Client: The target is the molybdopterin synthase sulfur carrier subunit from bacteria: MAVTVKFLSAFQDLTQSKKLFFVEKERLGQIIDELEIQIPGLKGRLINSDGKIHPAYQVIHIKGDIQELCKTLDCPIGDGEEIVIIPLISGG

The starting nanobody is: QVQLQESGGGLVQAGGSLRLSCAASGNIDNVEYDGWYRQAPGKERELVAGIIEGVRTIYADSVKGRFTISRDNAKNTVYLQMNSLKPEDTAVYYCAVLQLLDEPRGEFYTYWGQGTQVTVSS

Predicted starting complex, target first:
């Protein structure tokens, strides 16, 4: 089973109208690496030069009724769980 | 030019309640996200609560069961009801609203308020 990754419409320039992606990986960094294959340029937008999540973005890990902020690429994401990526600085 | 203004902060004793408001000066269409954030001295800004696409509410673990986020679309206002306040909740609270401007191009604008101080004394 897979992790669901939801992008808001603010990412539509990269995701080409798709808002949901499914990835069979266990850690946020692995999920982003897999998504980069499908969405060239995604990793360069989300990860800054020191290898951390760019502060312009927020990754929300949703597991049932529990919501947590993913602060690092080592964040474990379980089977059937969801992450939502939210931009916090104006862009396009 | 739409602006966001927070209000409702102040000094309150532990166990007390406050309701923060974040009012937009005009109509903001196509809101994809509303959020409340806070920043204590010497710490990074952290998520407190959010509304994703107008329907899904999310909360930081430290505030679950105590804080409630809501939006009144008719008033263009986002609220944060804060109950059972603790000294650890002391911070400047900021609201954010994400407006989608051009969906095909992925263009958006994120409005931020100037912040309102919440101080919880023991």
């Amino acid at each position: 089973m897979a992790v669901t990754v939801k992008f808001l419409s603010a990412f539509q320039d990269l995701t080409q109208s798709k808002k949901l992606f499914f990835v069979e990986k266990e850690r946020l960094g692995q999920i982003i690496d897999e998504l980069e294959i499908q969405i060239p340029g995604l990793k360069g937008r989300l990860i800054n030069s020191d290898g951390k999540i760019h502060p312009a973005y927020q990754v929300i890990h949703i597991k049932g009724d529990i919501q947590e902020l993913c602060k690092t690429l080592d964040c474990p994401i379980g089977d059937g769980e969801e992450i939502v990526i939210i931009p916090l600085i104006s862009g396009g | 030019q739409v602006q966001l203004q927070e209000s409702g902060g102040g000094l309150v004793q532990a166990g007390g309640s406050l309701r923060l408001s974040c009012a937009a000066s005009g109509n903001i269409d196509n809101v994809e996200y509303d959020g409340w954030y806070r920043q204590a001295p010497g710490k990074e800004r952290e998520l407190v609560a959010g509304i994703i696409e107008g329907v899904r509410t999310i909360y930081a673990d430290s505030v679950k069961g105590r804080f409630t986020i809501s939006r009144d679309n008719a008033k263009n206002t986002v609220y944060l009801q804060m109950n059972s306040l603790k000294p650890e909740d002391t911070a400047v609270y900021y609201c954010a609203v994400l407006q989608l401007l051009d969906e095909p191009r992925g263009e958006f604008y994120t409005y931020w308020g100037q912040g309102t101080q919440v101080t919880v004394s023991s």

Consultant: All the structures and binding effects we discuss are computed, not measured.

Client: The first candidate has Y to T at position 59, numbering sequentially along the chain. What happens?

Consultant: Y59, in CDR2, only grazes target Q67. The mutation is predicted to be harmless, with no clear gain, so the starting design remains the template. T59 hydrogen-bonds to Q67 through its backbone, which suggests the ring is dispensable here.

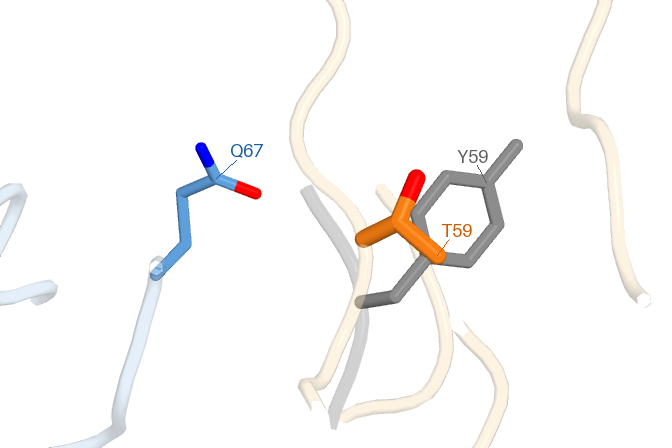
Y to T at position 59 beside target Q67, with the old side chain gray, the new one orange and target residues blue. The close-ups each come from a single predicted structure, whose polar contacts are dashed; a bond that most other predictions lack is treated as absent in the text.

Client: What about R to K at position 56, I to V at 58, L to I at 100 and T to V at 110?

Consultant: In CDR2, R56 touches target I62 and pairs with E82, while I58 rests on I60 and Q67. In CDR3, L100 touches target S9, and T110 meets L88 and I89, with a backbone hydrogen bond to S90. Predicted affinity rises, making this the template. K56 loses the salt bridge and V58 keeps the same partners, but I100 adds target A10 and V110 adds packing on S90. Closer nonpolar fit may explain the gain, though no single mutation can be credited.

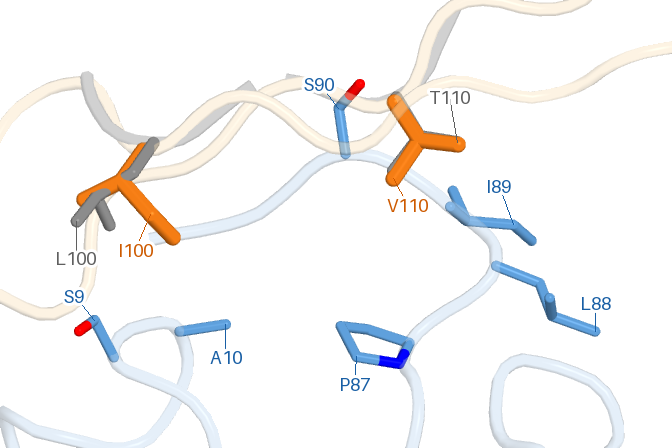
T to V at position 110 and L to I at 100, with target S9, A10 and P87 through S90.

Client: And I to L at position 52?

Consultant: I52, in CDR2, lies against target V84. Predicted affinity falls, and we keep the template. L52 also reaches target I86, but binder E32 loses its salt bridge to K19 and binder K56 leaves I62. Leucine's different branching may unsettle its neighbors.

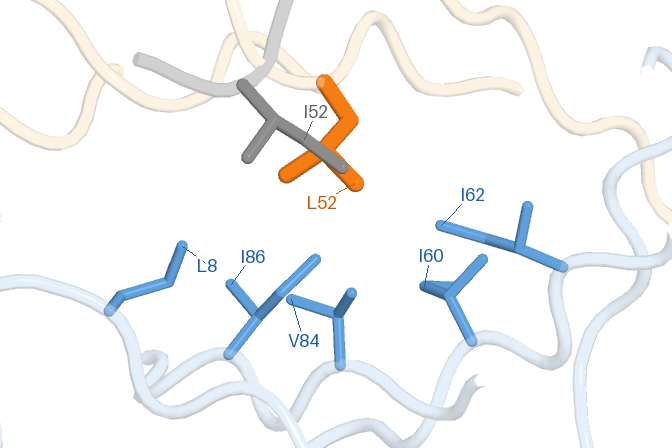
I to L at position 52, near target I62, V84 and I86.

Client: Suppose CDR3 takes I to Q at position 100, E to Q at 107, Y to H at 109 and V to N at 110?

Consultant: I100 covers target S9 and A10, E107 touches G92, Y109 touches S90, and V110 lines L88 through S90. The set is predicted to be very harmful and is dropped. Q100 and N110 form new hydrogen bonds, but give up packing on target A10 and L88, respectively. Q107 and H109 have little or no contact. Polar groups probably compensate poorly for the lost packing, since they must shed water to bind.

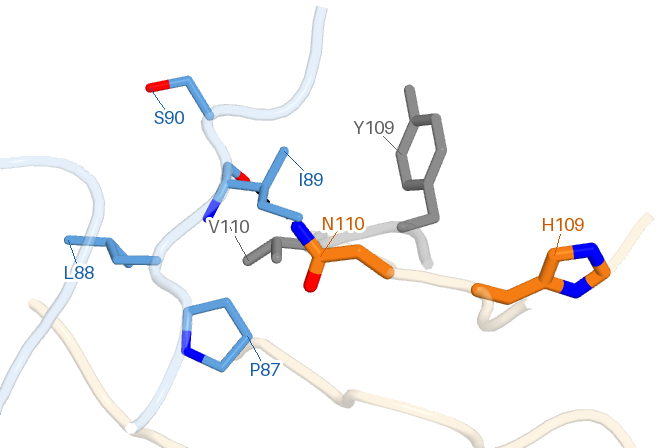
V to N at position 110 and Y to H at 109, with target P87 through S90.

Client: How about Y to G at position 33, L to F at 98, I to V at 100 and G to N at 106?

Consultant: Y33, in CDR1, rests on target I86, L98 on P87, and I100 on S9 and A10. G106 skims the surface around target Q12. Predicted affinity falls sharply, so the template stays. No reliable binding arrangement emerges. Removing the ring at 33 could leave a hole and enlarging 98 could crowd the interface, but both are guesses.

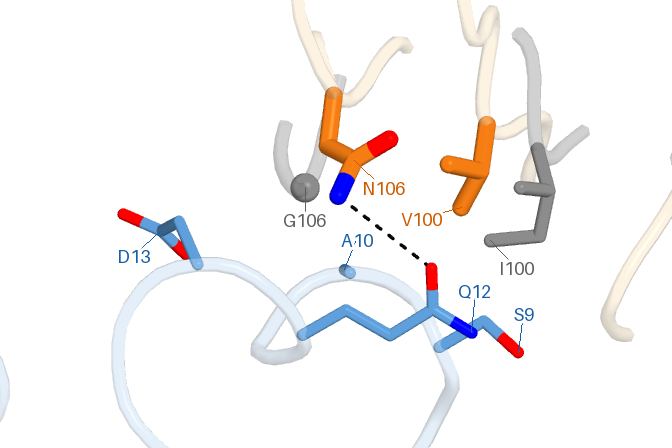
G to N at position 106 and I to V at 100, near target S9, A10, Q12 and D13.

Client: What comes of E to T at position 103 with F to Y at 108?

Consultant: E103 hydrogen-bonds to target S9, touches Q12 and pairs with K19. F108 nestles against target A10, P87, S90 and G91, bonding backbone to backbone with G91. The pair is predicted to be helpful and becomes the template. T103 only brushes Q12, while Y108 keeps the ring's contacts and adds G92. Elsewhere, binder E44, L47 and Y59 gain contacts with target K71, Q67 and D65, respectively. The whole nanobody may sit better, though either mutation could be responsible.

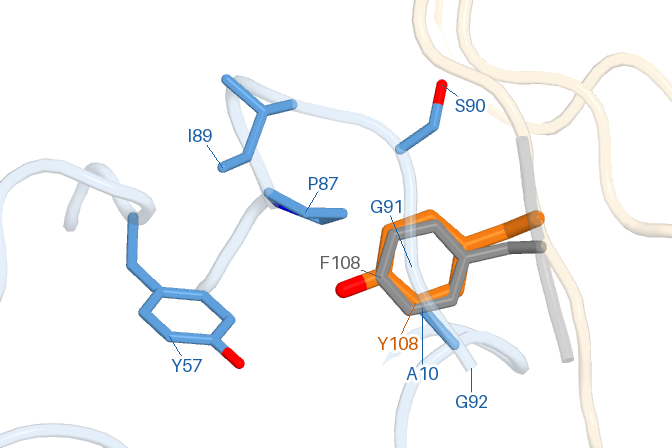
F to Y at position 108, among target A10, Y57, P87 and I89 through G92.

Client: Then Y to F at both positions 59 and 108?

Consultant: Y59 now bonds backbone to backbone with target D65 and Q67, and Y108 lies against A10, P87 and the C-terminal tail. Without these hydroxyls, predicted affinity falls, so both tyrosines stay. F108 keeps the same contacts, but F59 hardly reaches Q67, and binder E44 and L47 lose contacts. The damage seems to lie on the CDR2 and framework side, though either mutation might cause it.

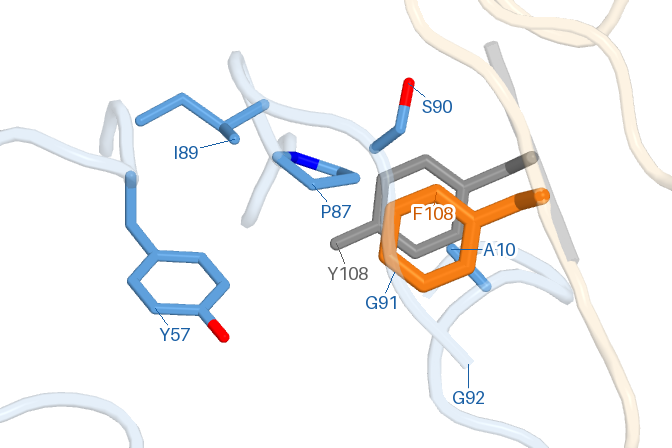
Y to F at position 108, with target A10, P87 and I89 through G92.

Client: What about G to Y at position 106 and Y to T at 109?

Consultant: G106 lightly touches target Q12 and G92, as Y109 does S90. Predicted affinity holds steady, as does the template. Y106 settles against Q12 and T109 still just skims S90, so these look like tolerant edge positions.

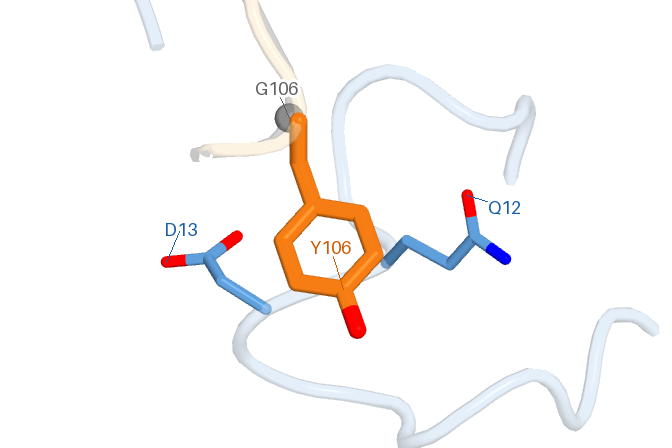
G to Y at position 106, beside target Q12 and D13.

Client: And V to T at position 58?

Consultant: V58 sits against target I62, D65 and Q67. This mutation is predicted to be helpful, and it joins the template. T58 still packs against I62 and Q67. A hydroxyl on a valine-sized residue may suit this partly polar patch, but no new hydrogen bond appears to explain the gain.

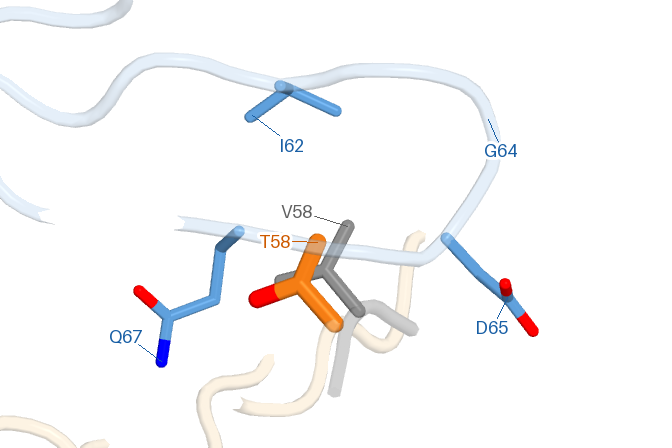
V to T at position 58, with target I62, G64, D65 and Q67.

Client: Next is Y to P at position 33, T to K at 57, L to Y at 98 and T to L at 103.

Consultant: Y33 covers target I60 and I86, and L98 meets P87. T57 and T103 only brush target D65 and Q12, respectively. Predicted affinity falls steeply, and none is kept. The complex cannot be modelled with confidence. Proline removes the aromatic cover and restricts the backbone, making it a plausible but unproven cause.

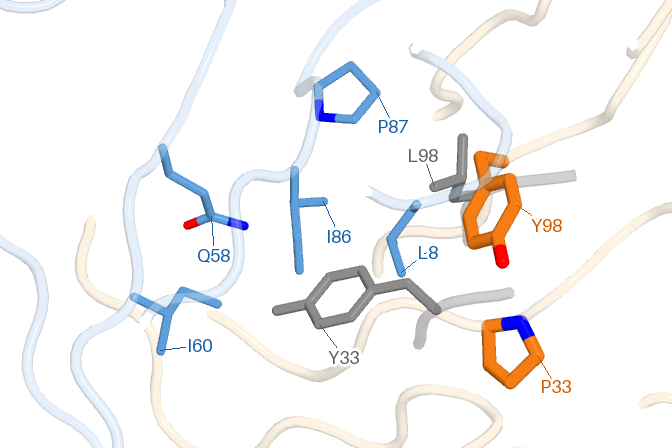
L to Y at position 98 and Y to P at 33, overlaid on the template's pose near target I60, I86 and P87.

Client: What does E to D at position 53 do?

Consultant: E53, in CDR2, forms salt bridges with target K6 and K19 and touches L8. Shortening it is predicted to be harmless but no better, so the template keeps E53. D53 reaches only K6, which suggests the other contacts are dispensable while that charge pair remains.

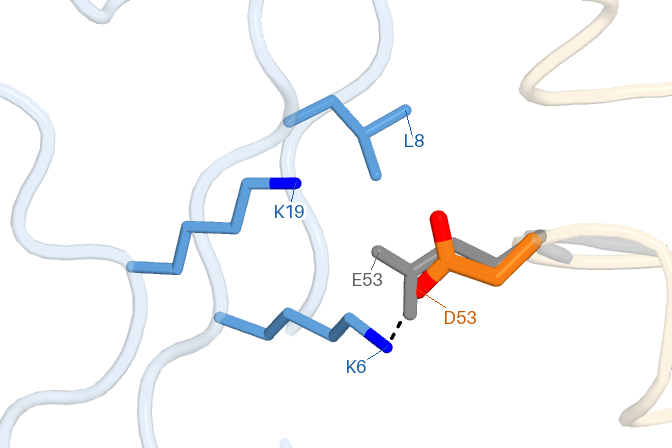
E to D at position 53, with target K6, L8 and K19.

Client: How about K to L at position 56, T to I at 58, I to L at 100 and R to S at 105?

Consultant: K56 hydrogen-bonds to the backbone of target G64, T58 meets I62 and Q67, and I100 covers S9 and A10. R105 hardly touches the target. Together they are predicted to be strongly harmful, leaving the template unchanged. L56 cannot make the side-chain hydrogen bond, I58 shifts from I62 to I60, L100 loses A10, and S105 stays peripheral. Binder E32 also loses its salt bridge, and L47 leaves target Q67. These losses probably add up.

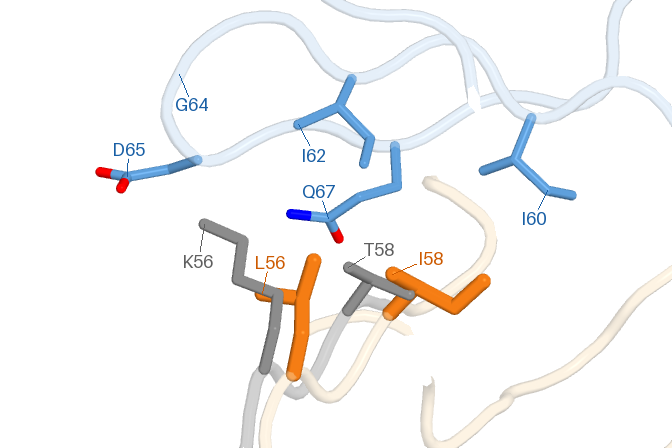
T to I at position 58 and K to L at 56, near target I60, I62, G64 and Q67.

Client: And E to N at position 32, T to Y at 58, G to A at 106 and Y to M at 108?

Consultant: E32, in CDR1, touches target L8, hydrogen-bonds to S9 and pairs with K19. T58 meets target I62 and Q67, G106 skims the edge, and Y108 holds the tail. There is a large fall in predicted affinity, so we retain the template. No dependable pose is found. Losing the charge at 32, adding bulk at 58 or removing the ring at 108 could each contribute.

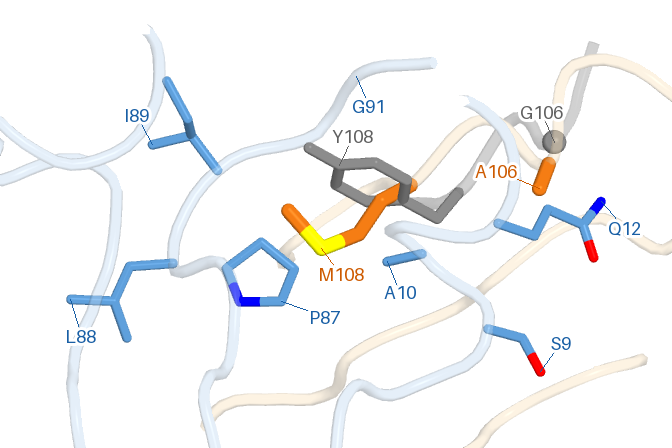
Y to M at position 108 and G to A at 106, overlaid on the template's pose near target A10, Q12, P87 and G91.

Client: What about R to K at position 105?

Consultant: R105 makes only glancing contact with target D13 and G92. Predicted affinity is essentially unchanged, and R105 stays. K105 keeps the charge and just grazes G92, so little seems to depend on this choice.

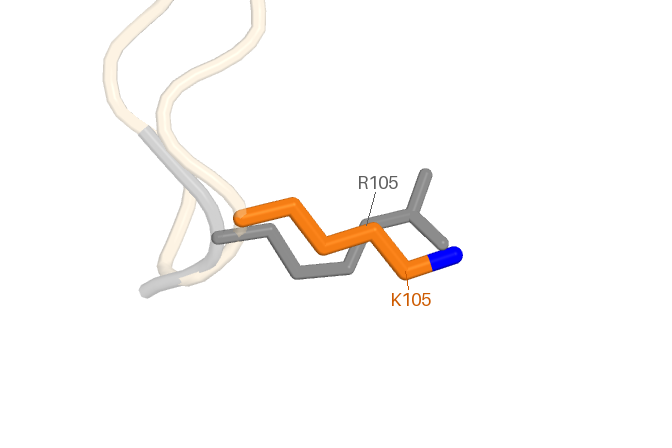
R to K at position 105, with no target residue close enough to draw.

Client: Consider Y to T at position 59, L to Y at 98, E to D at 107 and Y to F at 109.

Consultant: Y59 bonds to the backbone of target D65 and Q67, L98 rests on P87, and E107 and Y109 skim the tail. The combination is predicted to be harmful and is set aside. T59 keeps the backbone bonds, and D107 and F109 remain marginal. Y98 adds target L8 and a hydrogen bond to A10's backbone, but framework L47 loses its bond to target Q67, and framework K64 leaves target D65. The larger ring may tilt the binder, though its effect is not isolated.

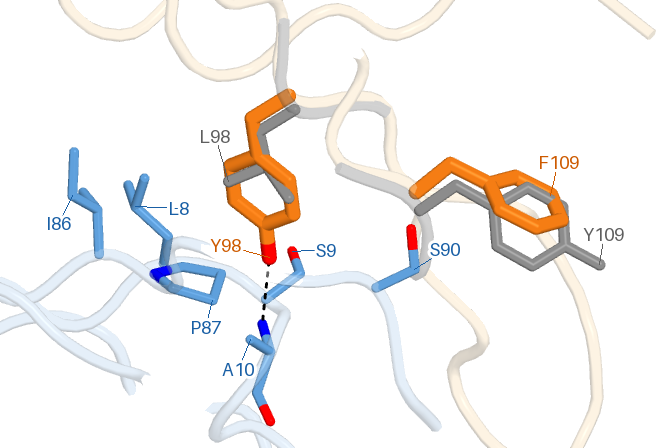
L to Y at position 98 and Y to F at 109, with target L8, A10, P87 and S90.

Client: And E to T at position 53, Y to N at 59, E to T at 107 and Y to R at 108?

Consultant: E53 pairs with target K6 and K19, Y59 bonds to D65 and Q67, E107 brushes the tail, and Y108 fits against A10, P87 and S90 through G92. Predicted affinity falls heavily, and the template stands. The candidate has no convincing bound structure. Likely suspects are the lost negative charge at 53 and a charged chain replacing the ring at 108.

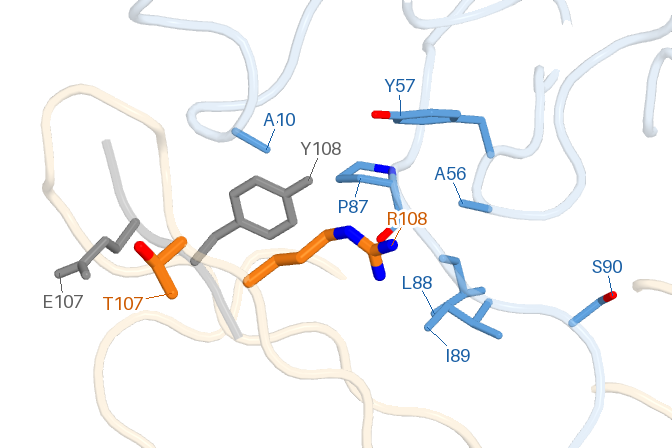
Y to R at position 108 and E to T at 107, overlaid on the template's pose near target A10 and P87 through S90.

Client: Which design is best overall?

Consultant: The current template, carrying K56, T58, I100, T103, Y108 and V110. Its modelled interface is confident, and its predicted affinity is far above the starting design's: QVQLQESGGGLVQAGGSLRLSCAASGNIDNVEYDGWYRQAPGKERELVAGIIEGVKTTYADSVKGRFTISRDNAKNTVYLQMNSLKPEDTAVYYCAVLQILDTPRGEYYVYWGQGTQVTVSS

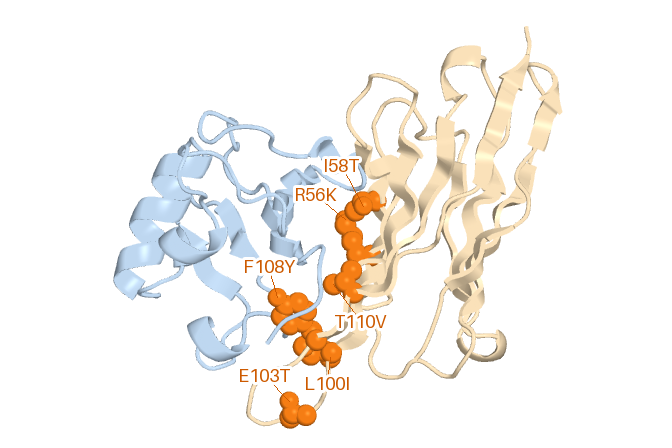
The final complex, with the target pale blue, the binder pale orange and side chains that differ from the start as orange spheres.

Client: So what does this target want from a binder?

Consultant: The predictions favor nonpolar and aromatic packing along target P87 through G92, with binder L98, Y108, V110 and W112, supported by hydrogen bonds to the tail's backbone. Nearby, binder I100 covers target S9 and A10, and Y33 covers I60 and I86. Acidic residues at 32 and 53 suit target K19 and K6. On the other flank, the predictions favor a small threonine at 58, with binder Y37, L47, K56, Y59 and K64 engaging target Q58 through L69.

Positions 105, 106 and 109 appear tolerant. Avoid leucine at 52, and be wary of polar residues at 100 and 110, larger ones at 98, or losing the rings at 33 and 108, although those warnings come from combined mutations. An added local contact is no guarantee of higher predicted affinity, especially when contacts elsewhere give way.